The nanobody examined here covers a surface of the heme utilization protein that is built mostly from strands, with adjoining loops, and that mixes nonpolar side chains with charged ones. All structures and binding effects described below come from computation, and none is an experimental finding.

The target sequence, which may be one domain of the protein, is: MEATMIRQAAVVLAAVGSVMAAGMAQAASFDGNWSVLLTTSKGNCDKAYRFPVLVSGGRISYAGQSGATAQGGVNPSGQVSARFARGGDTLAASGRVKGDFGMGTWQSPTRECAGSWTAEKR

The starting nanobody is: QVQLQESGGGLVQAGGSLRLSCTTSGLTRPPDVLSWFRQAPGEEREFVGAIVVKYGIADYADSVKGRFTISRDNAKNTFYLQMNSLKTEDTAVYYCAASNLPDDYFGDSDDYWGQGTQVTVSS

Folding the sequences together gives this model.
């Protein structure tokens, strides 16, 4: 998971000269602001959640104001692994992004809930 | 004001099919998520399925996967729950619910619910 993020960064660092422009573009291919929509399909959690994330250098962070944190990454092939936390609750998410769209699954051991997510790049 | 109304419930024999409708009115835009829930007597409300409306991507409870399908009639602001291969354990009141979620949202405060429609599956 985190090793994939390191490889994405290493690919950028290996880009020299004419490959640097392509390497920089490749390293930033999923970078940007994303809106993530979670839906709950198991457990008694709320039906849905939405929050903003920032992808920078393939690293995911929470970009909102509601006291949540996010960490994790997107590798060069678009595989996503992330954790989100708010208060005493946590969730883990995995899946894929391609172009400006992503989808996958999530689970929260602290809330005993699970579901799916979609994401769109802004 | 936003209103949801379920219809299409009734009595059906096990192995049969039924299509429920959820007609939405008063929404200025399509919902972000349209969900179906069910509740049998003496039980907690149970998730059945949901569709992310913009992308048409649906997710289902394990108990109904492969048997139930959510779809939409764009021209009529109507969503459907197609229920195939019905079992007696599918007997419940079925509810649709719509959600609009602004960015940075951690609750169900703007959810809208229908009144429910009874589905009874006889053996």
């Amino acid at each position: 998971m985190e090793a994939t993020m390191i490889r994405q960064a290493a690919v950028v660092l290996a880009a020299v000269g004419s490959v640097m422009a392509a390497g920089m573009a490749q390293a930033a291919s999923f970078d940007g602001n994303w809106s993530v929509l979670l839906t709950t399909s198991k457990g008694n959690c709320d039906k849905a959640y939405r929050f903003p994330v920032l992808v920078s250098g393939g690293r995911i962070s929470y970009a909102g104001q509601s006291g949540a944190t996010a960490q994790g990454g997107v590798n060069p092939s678009g595989q996503v692994s992330a954790r989100f936390a708010r208060g005493g609750d946590t969730l883990a998410a995995s899946g894929r992004v391609k172009g400006d769209f992503g989808m996958g699954t999530w689970q929260s051991p602290t809330r005993e809930c699970a579901g799916s997510w979609t994401a769109e790049k802004r | 004001q936003v209103q949801l109304q379920e219809s299409g419930g009734g009595l059906v024999q096990a192995g049969g099919s039924l299509r429920l409708s959820c007609t939405t009115s008063g929404l200025t835009r399509p919902p972000d998520v349209l969900s179906w829930f069910r509740q049998a007597p003496g039980e907690e409300r149970e998730f059945v399925g949901a569709i992310v409306v913009k992308y048409g991507i649906a997710d289902y409870a394990d108990s109904v996967k492969g048997r139930f399908t959510i779809s939409r009639d764009n021209a009529k602001n109507t969503f459907y729950l197609q229920m195939n291969s019905l079992k007696t354990e599918d007997t419940a009141v079925y509810y649709c619910a719509a959600s609009n979620l602004p960015d940075d949202y951690f609750g169900d405060s703007d959810d809208y619910w229908g009144q429910g429609t009874q589905v009874t599956v006889s053996s």

Residues are numbered sequentially along each chain, not by an antibody scheme. Every mutation is in the binder, and each mutant is compared with the parent sequence, meaning the best design up to that point.

Val33 to Ile, in CDR1, is a predicted gain for binding, and this mutant becomes the parent sequence. Valine touches target Leu37 and Thr39, whereas isoleucine touches only Leu37. The extra carbon may fit better against that nonpolar side chain, but the contacts alone do not explain the gain.

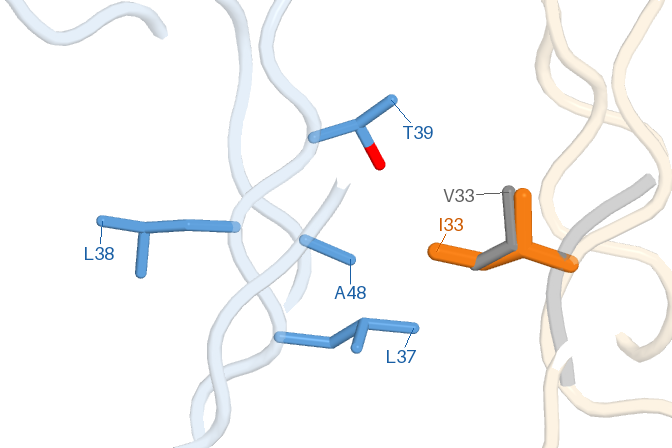
Val33 to Ile near target Leu37 and Thr39, with the old side chain in gray, the new one in orange and target residues in blue. Dashes in these pictures mark polar contacts in a single prediction; the text goes by what most predictions agree on, which may be fewer bonds.

For Asp103 to Gly, in CDR3, predicted affinity falls sharply. The aspartate hydrogen-bonds to target Ser35, lies against Arg50 and forms a salt bridge with Arg122, while the mutant cannot be placed reliably on the target. Glycine offers no side chain for these partners and probably loosens the loop as well.

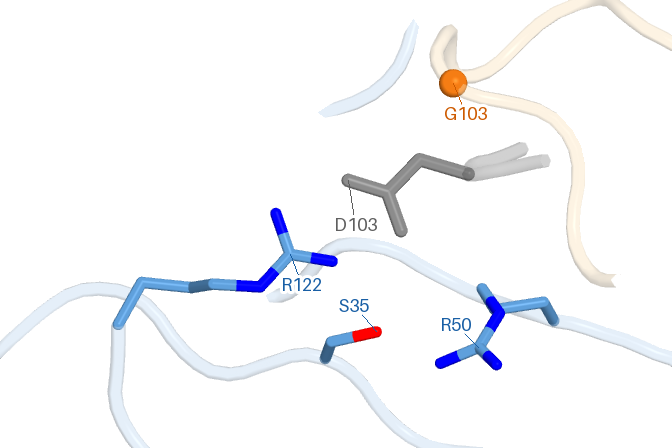
Asp103 to Gly, overlaid on the parent pose, with target Ser35, Arg50 and Arg122.

The mutant combining Ile33 to Phe in CDR1 with Tyr105 to Phe in CDR3 is predicted to perform far worse than the parent sequence. No dependable complex emerges. Tyr105 pairs with target Arg50 through its backbone, which phenylalanine could also do, so crowding by a ring at position 33, beside target Leu37, is a plausible cause. A role for the lost hydroxyl cannot be excluded.

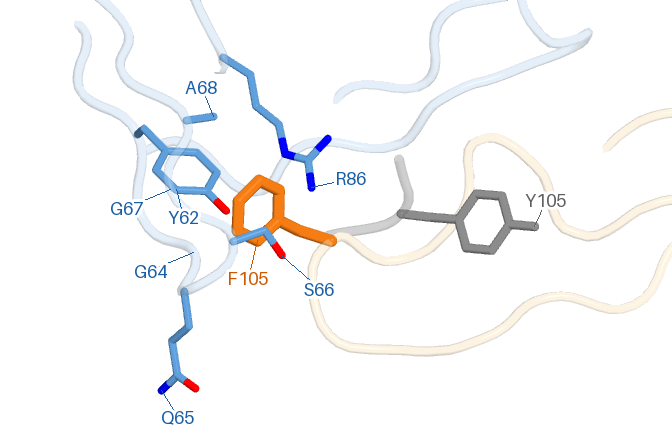
Tyr105 to Phe, overlaid on the parent pose, near target Tyr62, Ser66 and Arg86.

Introducing Asp32 to His in CDR1 and Tyr55 to Val in CDR2 yields a much weaker predicted binder. Its position on the target is uncertain. Histidine lacks the negative charge that pairs Asp32 with target Arg50, and valine has neither the ring that rests on target Phe101 nor the hydroxyl to bond with Glu120. Either loss could contribute.

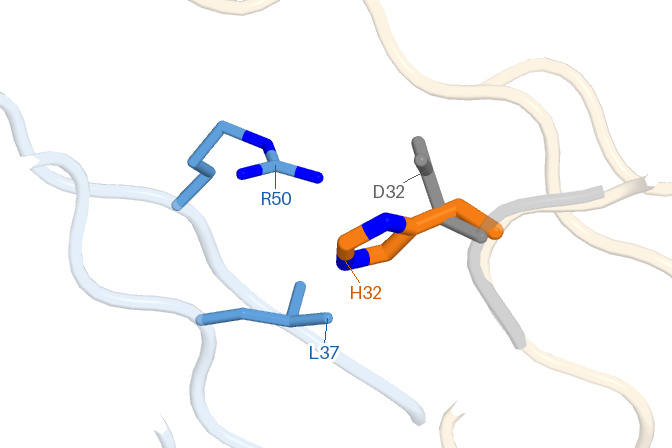
Asp32 to His, overlaid on the parent pose, with target Leu37 and Arg50.

Lys54 to Tyr, in CDR2, registers a steep drop in computed affinity. The lysine forms a salt bridge with target Glu120, and with tyrosine the model finds no convincing binding mode. A neutral ring appears to be a poor substitute for a flexible, positively charged side chain opposite this acid.

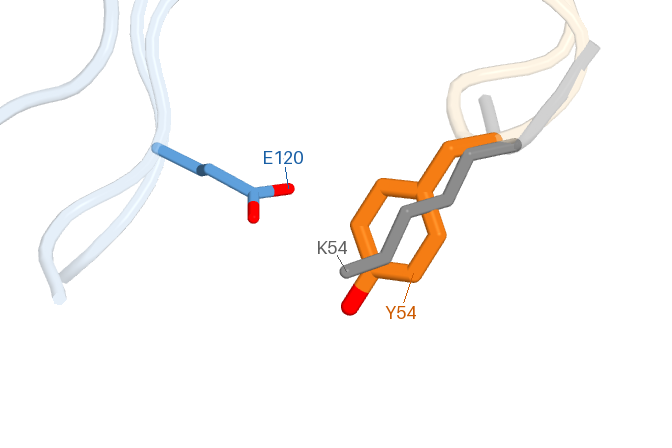
Lys54 to Tyr, overlaid on the parent pose, with target Glu120.

With Ile33 to Met in CDR1 and Pro102 to Tyr in CDR3, expected affinity worsens greatly. Ile33 sits against target Leu37 and Pro102 only grazes Arg50, while the mutant has no well-defined placement. Methionine may fit less snugly than branched isoleucine, or tyrosine may be too bulky for its site; the pair does not separate these explanations.

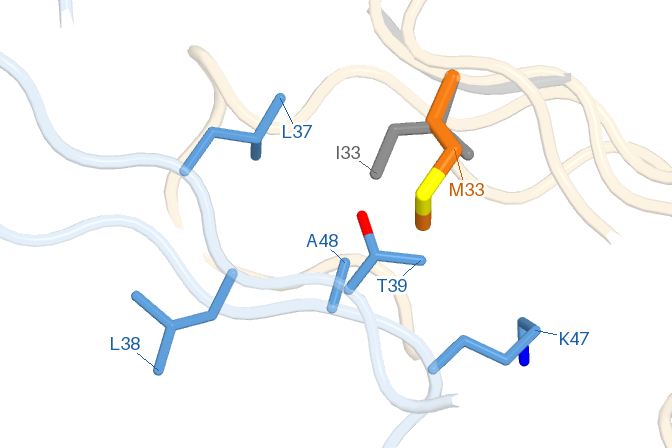
Ile33 to Met, overlaid on the parent pose, near target Leu37, Thr39 and Ala48.

Tyr55 to Pro, in CDR2, amounts to a predicted loss for binding. Proline still reaches target Phe101 and adds Thr118, and binder Lys54 settles against Glu120. The hydrogen bond from tyrosine to Glu120 is gone, however, which suggests that nonpolar contact alone does not fully serve this position.

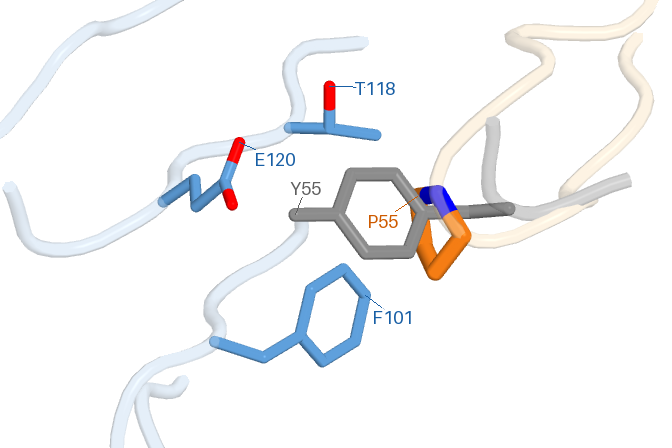
Tyr55 to Pro with target Phe101, Thr118 and Glu120.

For Phe106 to Tyr, in CDR3, predicted affinity goes down markedly. The phenylalanine nestles among target Phe51, Tyr62, Ser66, Ala68 and Arg86, and the mutant fails to dock convincingly. Since only a hydroxyl is added, the pocket probably lacks either room or a bonding partner at the tip of the ring.

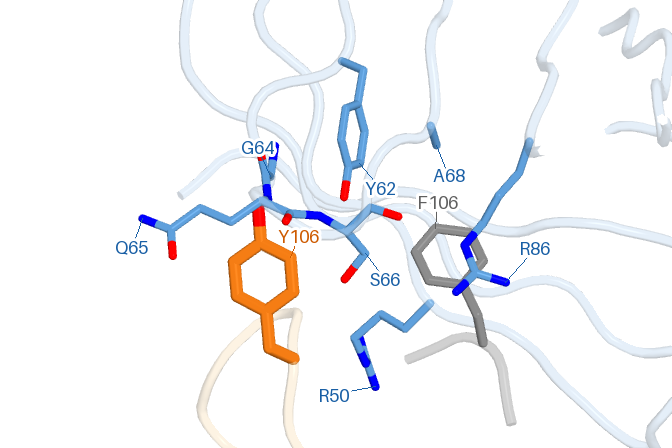
Phe106 to Tyr, overlaid on the parent pose, with target Tyr62, Ser66, Ala68 and Arg86.

The mutant carrying Val52 to Met in CDR2 and Leu101 to Trp in CDR3 fares far worse than the parent sequence in the predictions. Its complex is poorly defined. In the parent, Val52 contacts target Leu37 and Thr118, while Leu101 lies along target Leu37, Ala48, Tyr49 and Arg50, bonding to the last through its backbone. Enlarging both residues around Leu37 may overfill that space.

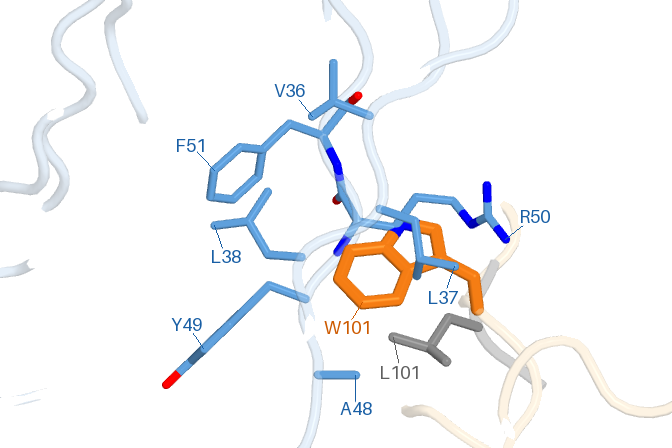
Leu101 to Trp, overlaid on the parent pose, with target Leu37, Ala48, Tyr49 and Arg50.

Substituting Val52 to Leu on its own leaves a much weaker predicted binder. The fit of valine against target Leu37 and Thr118 gives way to an unreliable pose. Both leucine and methionine are longer than valine and unbranched at the beta carbon, so this CDR2 site seems to need a compact residue.

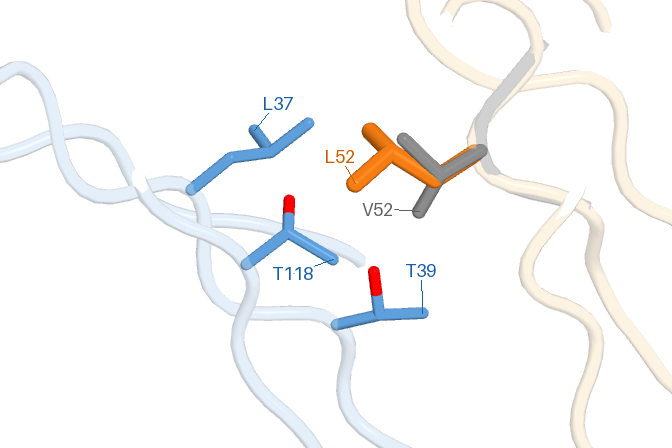
Val52 to Leu, overlaid on the parent pose, with target Leu37, Thr39 and Thr118.

Leu101 to Val together with Ser109 to Pro, both in CDR3, registers a rise in computed affinity, and both pass into the parent sequence. Valine keeps the contacts of leucine, including the backbone bond to target Arg50. Proline, like serine, only brushes target Lys47, now along with Ala48.

Nearby, binder Asp108 gains a salt bridge with target Lys47, and the backbone of Asp104 gains a hydrogen bond to target Ser66. In exchange, binder Asp103 releases target Ser35, and Phe106 loses target Tyr62 and Ala68. The two conformationally restricted residues may steady the loop in a favorable shape, though neither can be credited alone.

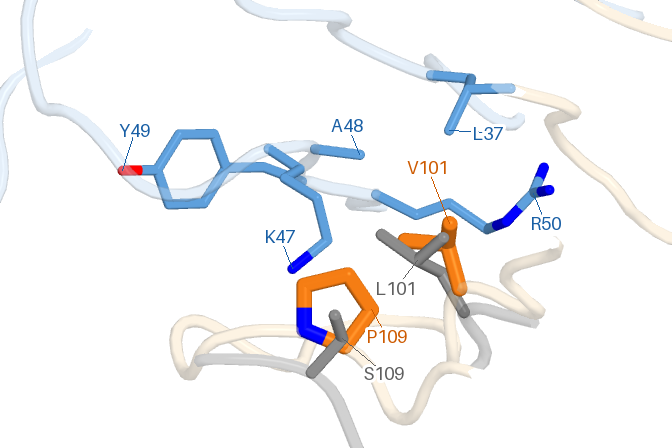
Leu101 to Val and Ser109 to Pro with target Leu37, Lys47, Ala48, Tyr49 and Arg50.

With Lys54 to His and Asp59 to Gln, both in CDR2, expected affinity worsens substantially. Histidine makes no lasting contact in place of the salt bridge to target Glu120, and glutamine bonds to target Thr118 instead of Ser41 and Ser116. The binder shifts, and its Asp108 comes away from target Asp46 and Lys47. The original charged pair plausibly helps fix its orientation.

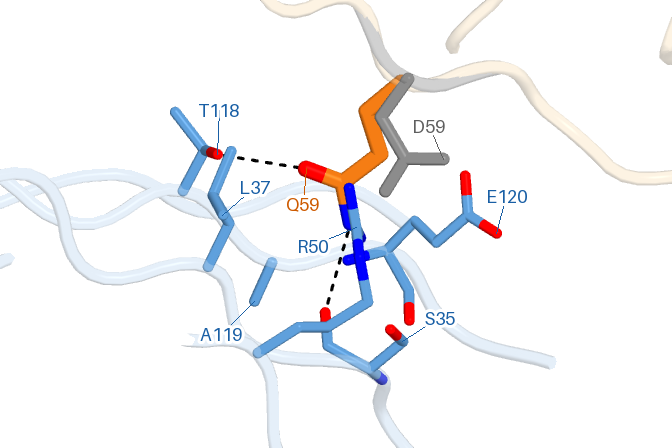
Asp59 to Gln, with the parent overlaid on the new pose, near target Leu37, Thr118 and Glu120.

Val101 to Phe with Asp108 to Pro, both in CDR3, is a loss for predicted binding. The new ring touches the same target residues as valine, but the backbone bond to Arg50 disappears. Proline meets target Tyr49 and escapes the like charge of Asp46, at the cost of the salt bridge and hydrogen bond to Lys47.

Binder Ser99 now bonds to target Lys47 and Phe106 reaches Ser35 and Arg50, while binder Asp32 loses its salt bridge and Asp59 its bond to target Ser116. The new contacts apparently do not repay the polar ones surrendered.

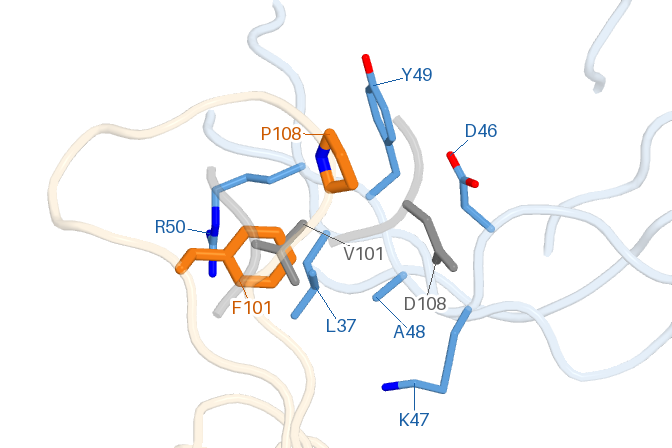
Val101 to Phe and Asp108 to Pro with target Asp46, Lys47, Tyr49 and Arg50.

For Ile57 to Val in CDR2 with Ser99 to Leu in CDR3, predicted affinity goes up, and this mutant becomes the parent sequence. Valine trades contact with target Phe101 and Met103 for Thr118. Leucine lies against target Lys47, which serine scarcely reaches in the parent, and binder Pro109 and framework Trp113 close in on the same lysine. Binder Ile33 also meets target Thr39, while Asp59 sits less closely against Ser41. Covering the hydrocarbon stem of Lys47 is an attractive explanation, although the two mutations are not tested apart.

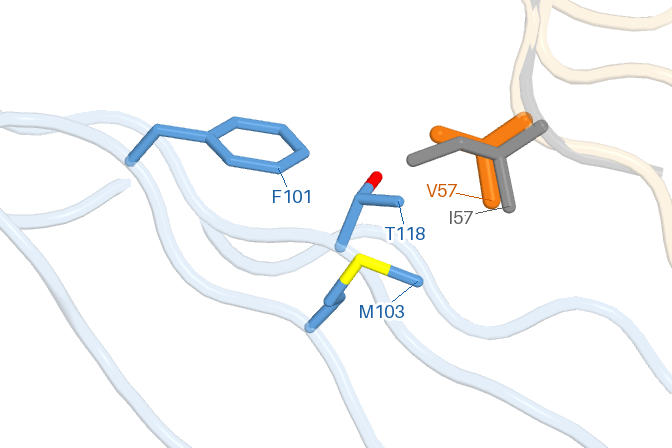
Ile57 to Val with target Phe101, Met103 and Thr118.

The mutant with Asp32 to Glu in CDR1 and Val101 to Thr in CDR3 is computed to perform far worse than the parent sequence. Glutamate preserves the salt bridge to target Arg50. Threonine keeps Tyr49 and Arg50 but loses Leu37, Ala48 and the backbone bond, and binder Ile33 slips off target Thr39. A hydroxyl probably suits this nonpolar patch poorly, though the longer acid may also disturb the fit.

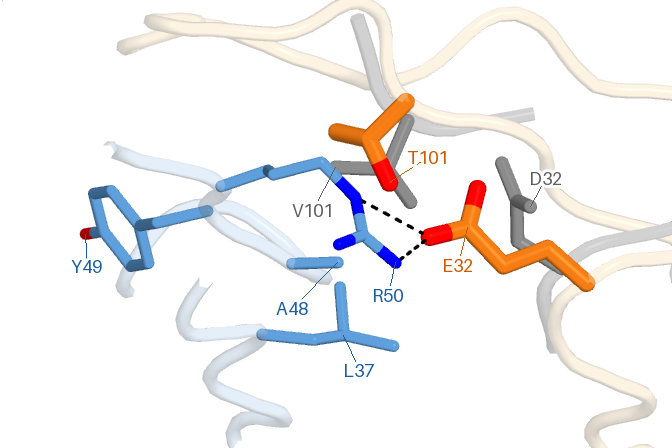
Asp32 to Glu and Val101 to Thr with target Leu37, Ala48, Tyr49 and Arg50.

Exchanging Lys54 to Gln, in CDR2, gives a far weaker binder in the model. Glutamine is long and polar but cannot form the salt bridge with target Glu120, and no trustworthy pose results. Taken with tyrosine and histidine, it points to positive charge as the important property here.

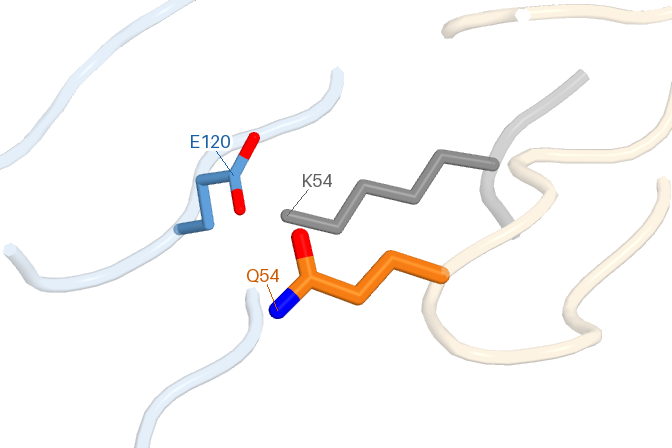
Lys54 to Gln, overlaid on the parent pose, with target Glu120.

Asp103 to Trp with Asp104 to Asn, both in CDR3, registers a large fall in computed affinity. Tryptophan extends the contact with target Arg50 to Ser35, Pro52 and Arg122, and binder Phe106 gains target Tyr49. Asparagine, however, retains only target Pro52, whereas Asp104 also pairs its backbone with Arg50, touches Gly64 and hydrogen-bonds to Tyr62, Ser66 and the Gln65 backbone. Collapse of this network likely outweighs the added surface, whether the amide or the bulky neighbor causes it.

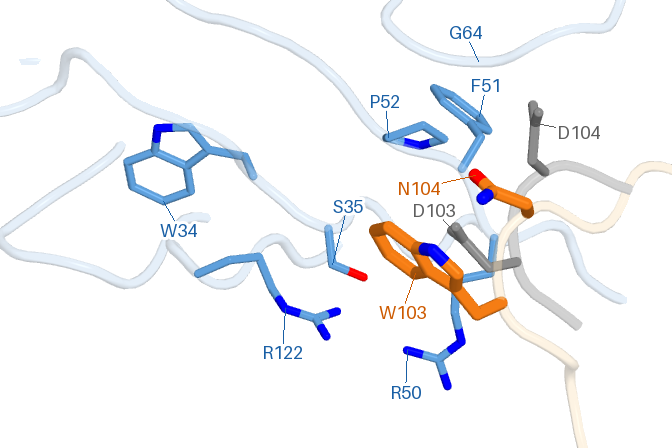
Asp103 to Trp and Asp104 to Asn with target Ser35, Arg50, Pro52, Gly64 and Arg122.

With Pro102 to Glu, in CDR3, expected affinity is roughly maintained, and the parent sequence is kept. Both residues make only glancing contact with target Arg50, and the new acid forms no salt bridge. The position appears peripheral and does not strictly require proline.

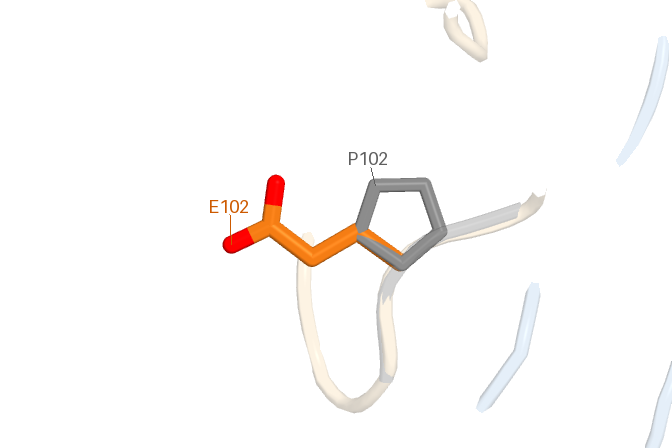
Pro102 to Glu, with no target residue close enough to be drawn.

The best design overall carries Val33 to Ile, Ile57 to Val, Ser99 to Leu, Leu101 to Val and Ser109 to Pro. It is predicted to bind far better than the starting nanobody, and its interface is modelled with confidence.

Its sequence is: QVQLQESGGGLVQAGGSLRLSCTTSGLTRPPDILSWFRQAPGEEREFVGAIVVKYGVADYADSVKGRFTISRDNAKNTFYLQMNSLKTEDTAVYYCAALNVPDDYFGDPDDYWGQGTQVTVSS

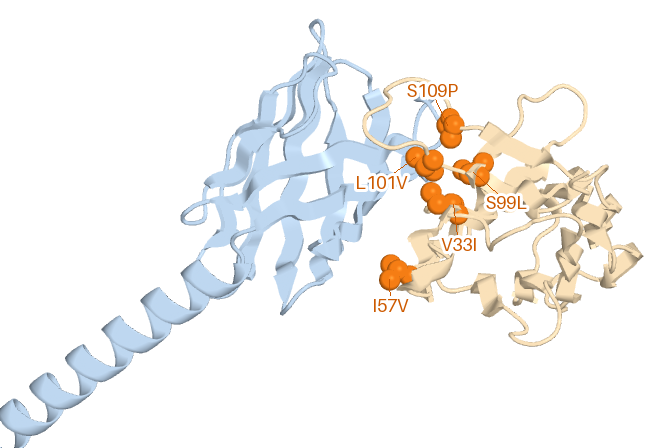
The whole final complex, with the target in pale blue, the binder in pale orange and the side chains that differ from the start as orange spheres.

For this target, the predictions favor a binder with well-placed polar anchors. These are a positive Lys54 and a hydrogen-bonding Tyr55 facing target Glu120, Asp32 facing target Arg50, Asp59 at target Ser41 and Ser116, and Asp104 bonded into the target segment from Tyr62 to Ser66. Asp103 is best retained beside target Arg50. Around target Leu37, they favor modest, branched aliphatic residues at binder positions 33, 52 and 101, with the backbone of the last bonded to Arg50. Target Lys47 is best met by nonpolar cover from Leu99, Pro109 and Trp113, together with the charges of Asp108 and Asp111, and the pocket beside target Phe51 and Arg86 by an unsubstituted Phe106.

The predictions disfavor neutralizing position 54, lengthening position 52, stripping the side chain from position 103 and adding a hydroxyl at position 106. Less certainly, because the evidence comes from paired mutations, they argue against aromatic bulk at positions 33 and 101, a polar residue at 101, and any added surface that costs the binder its hydrogen bonds and salt bridges.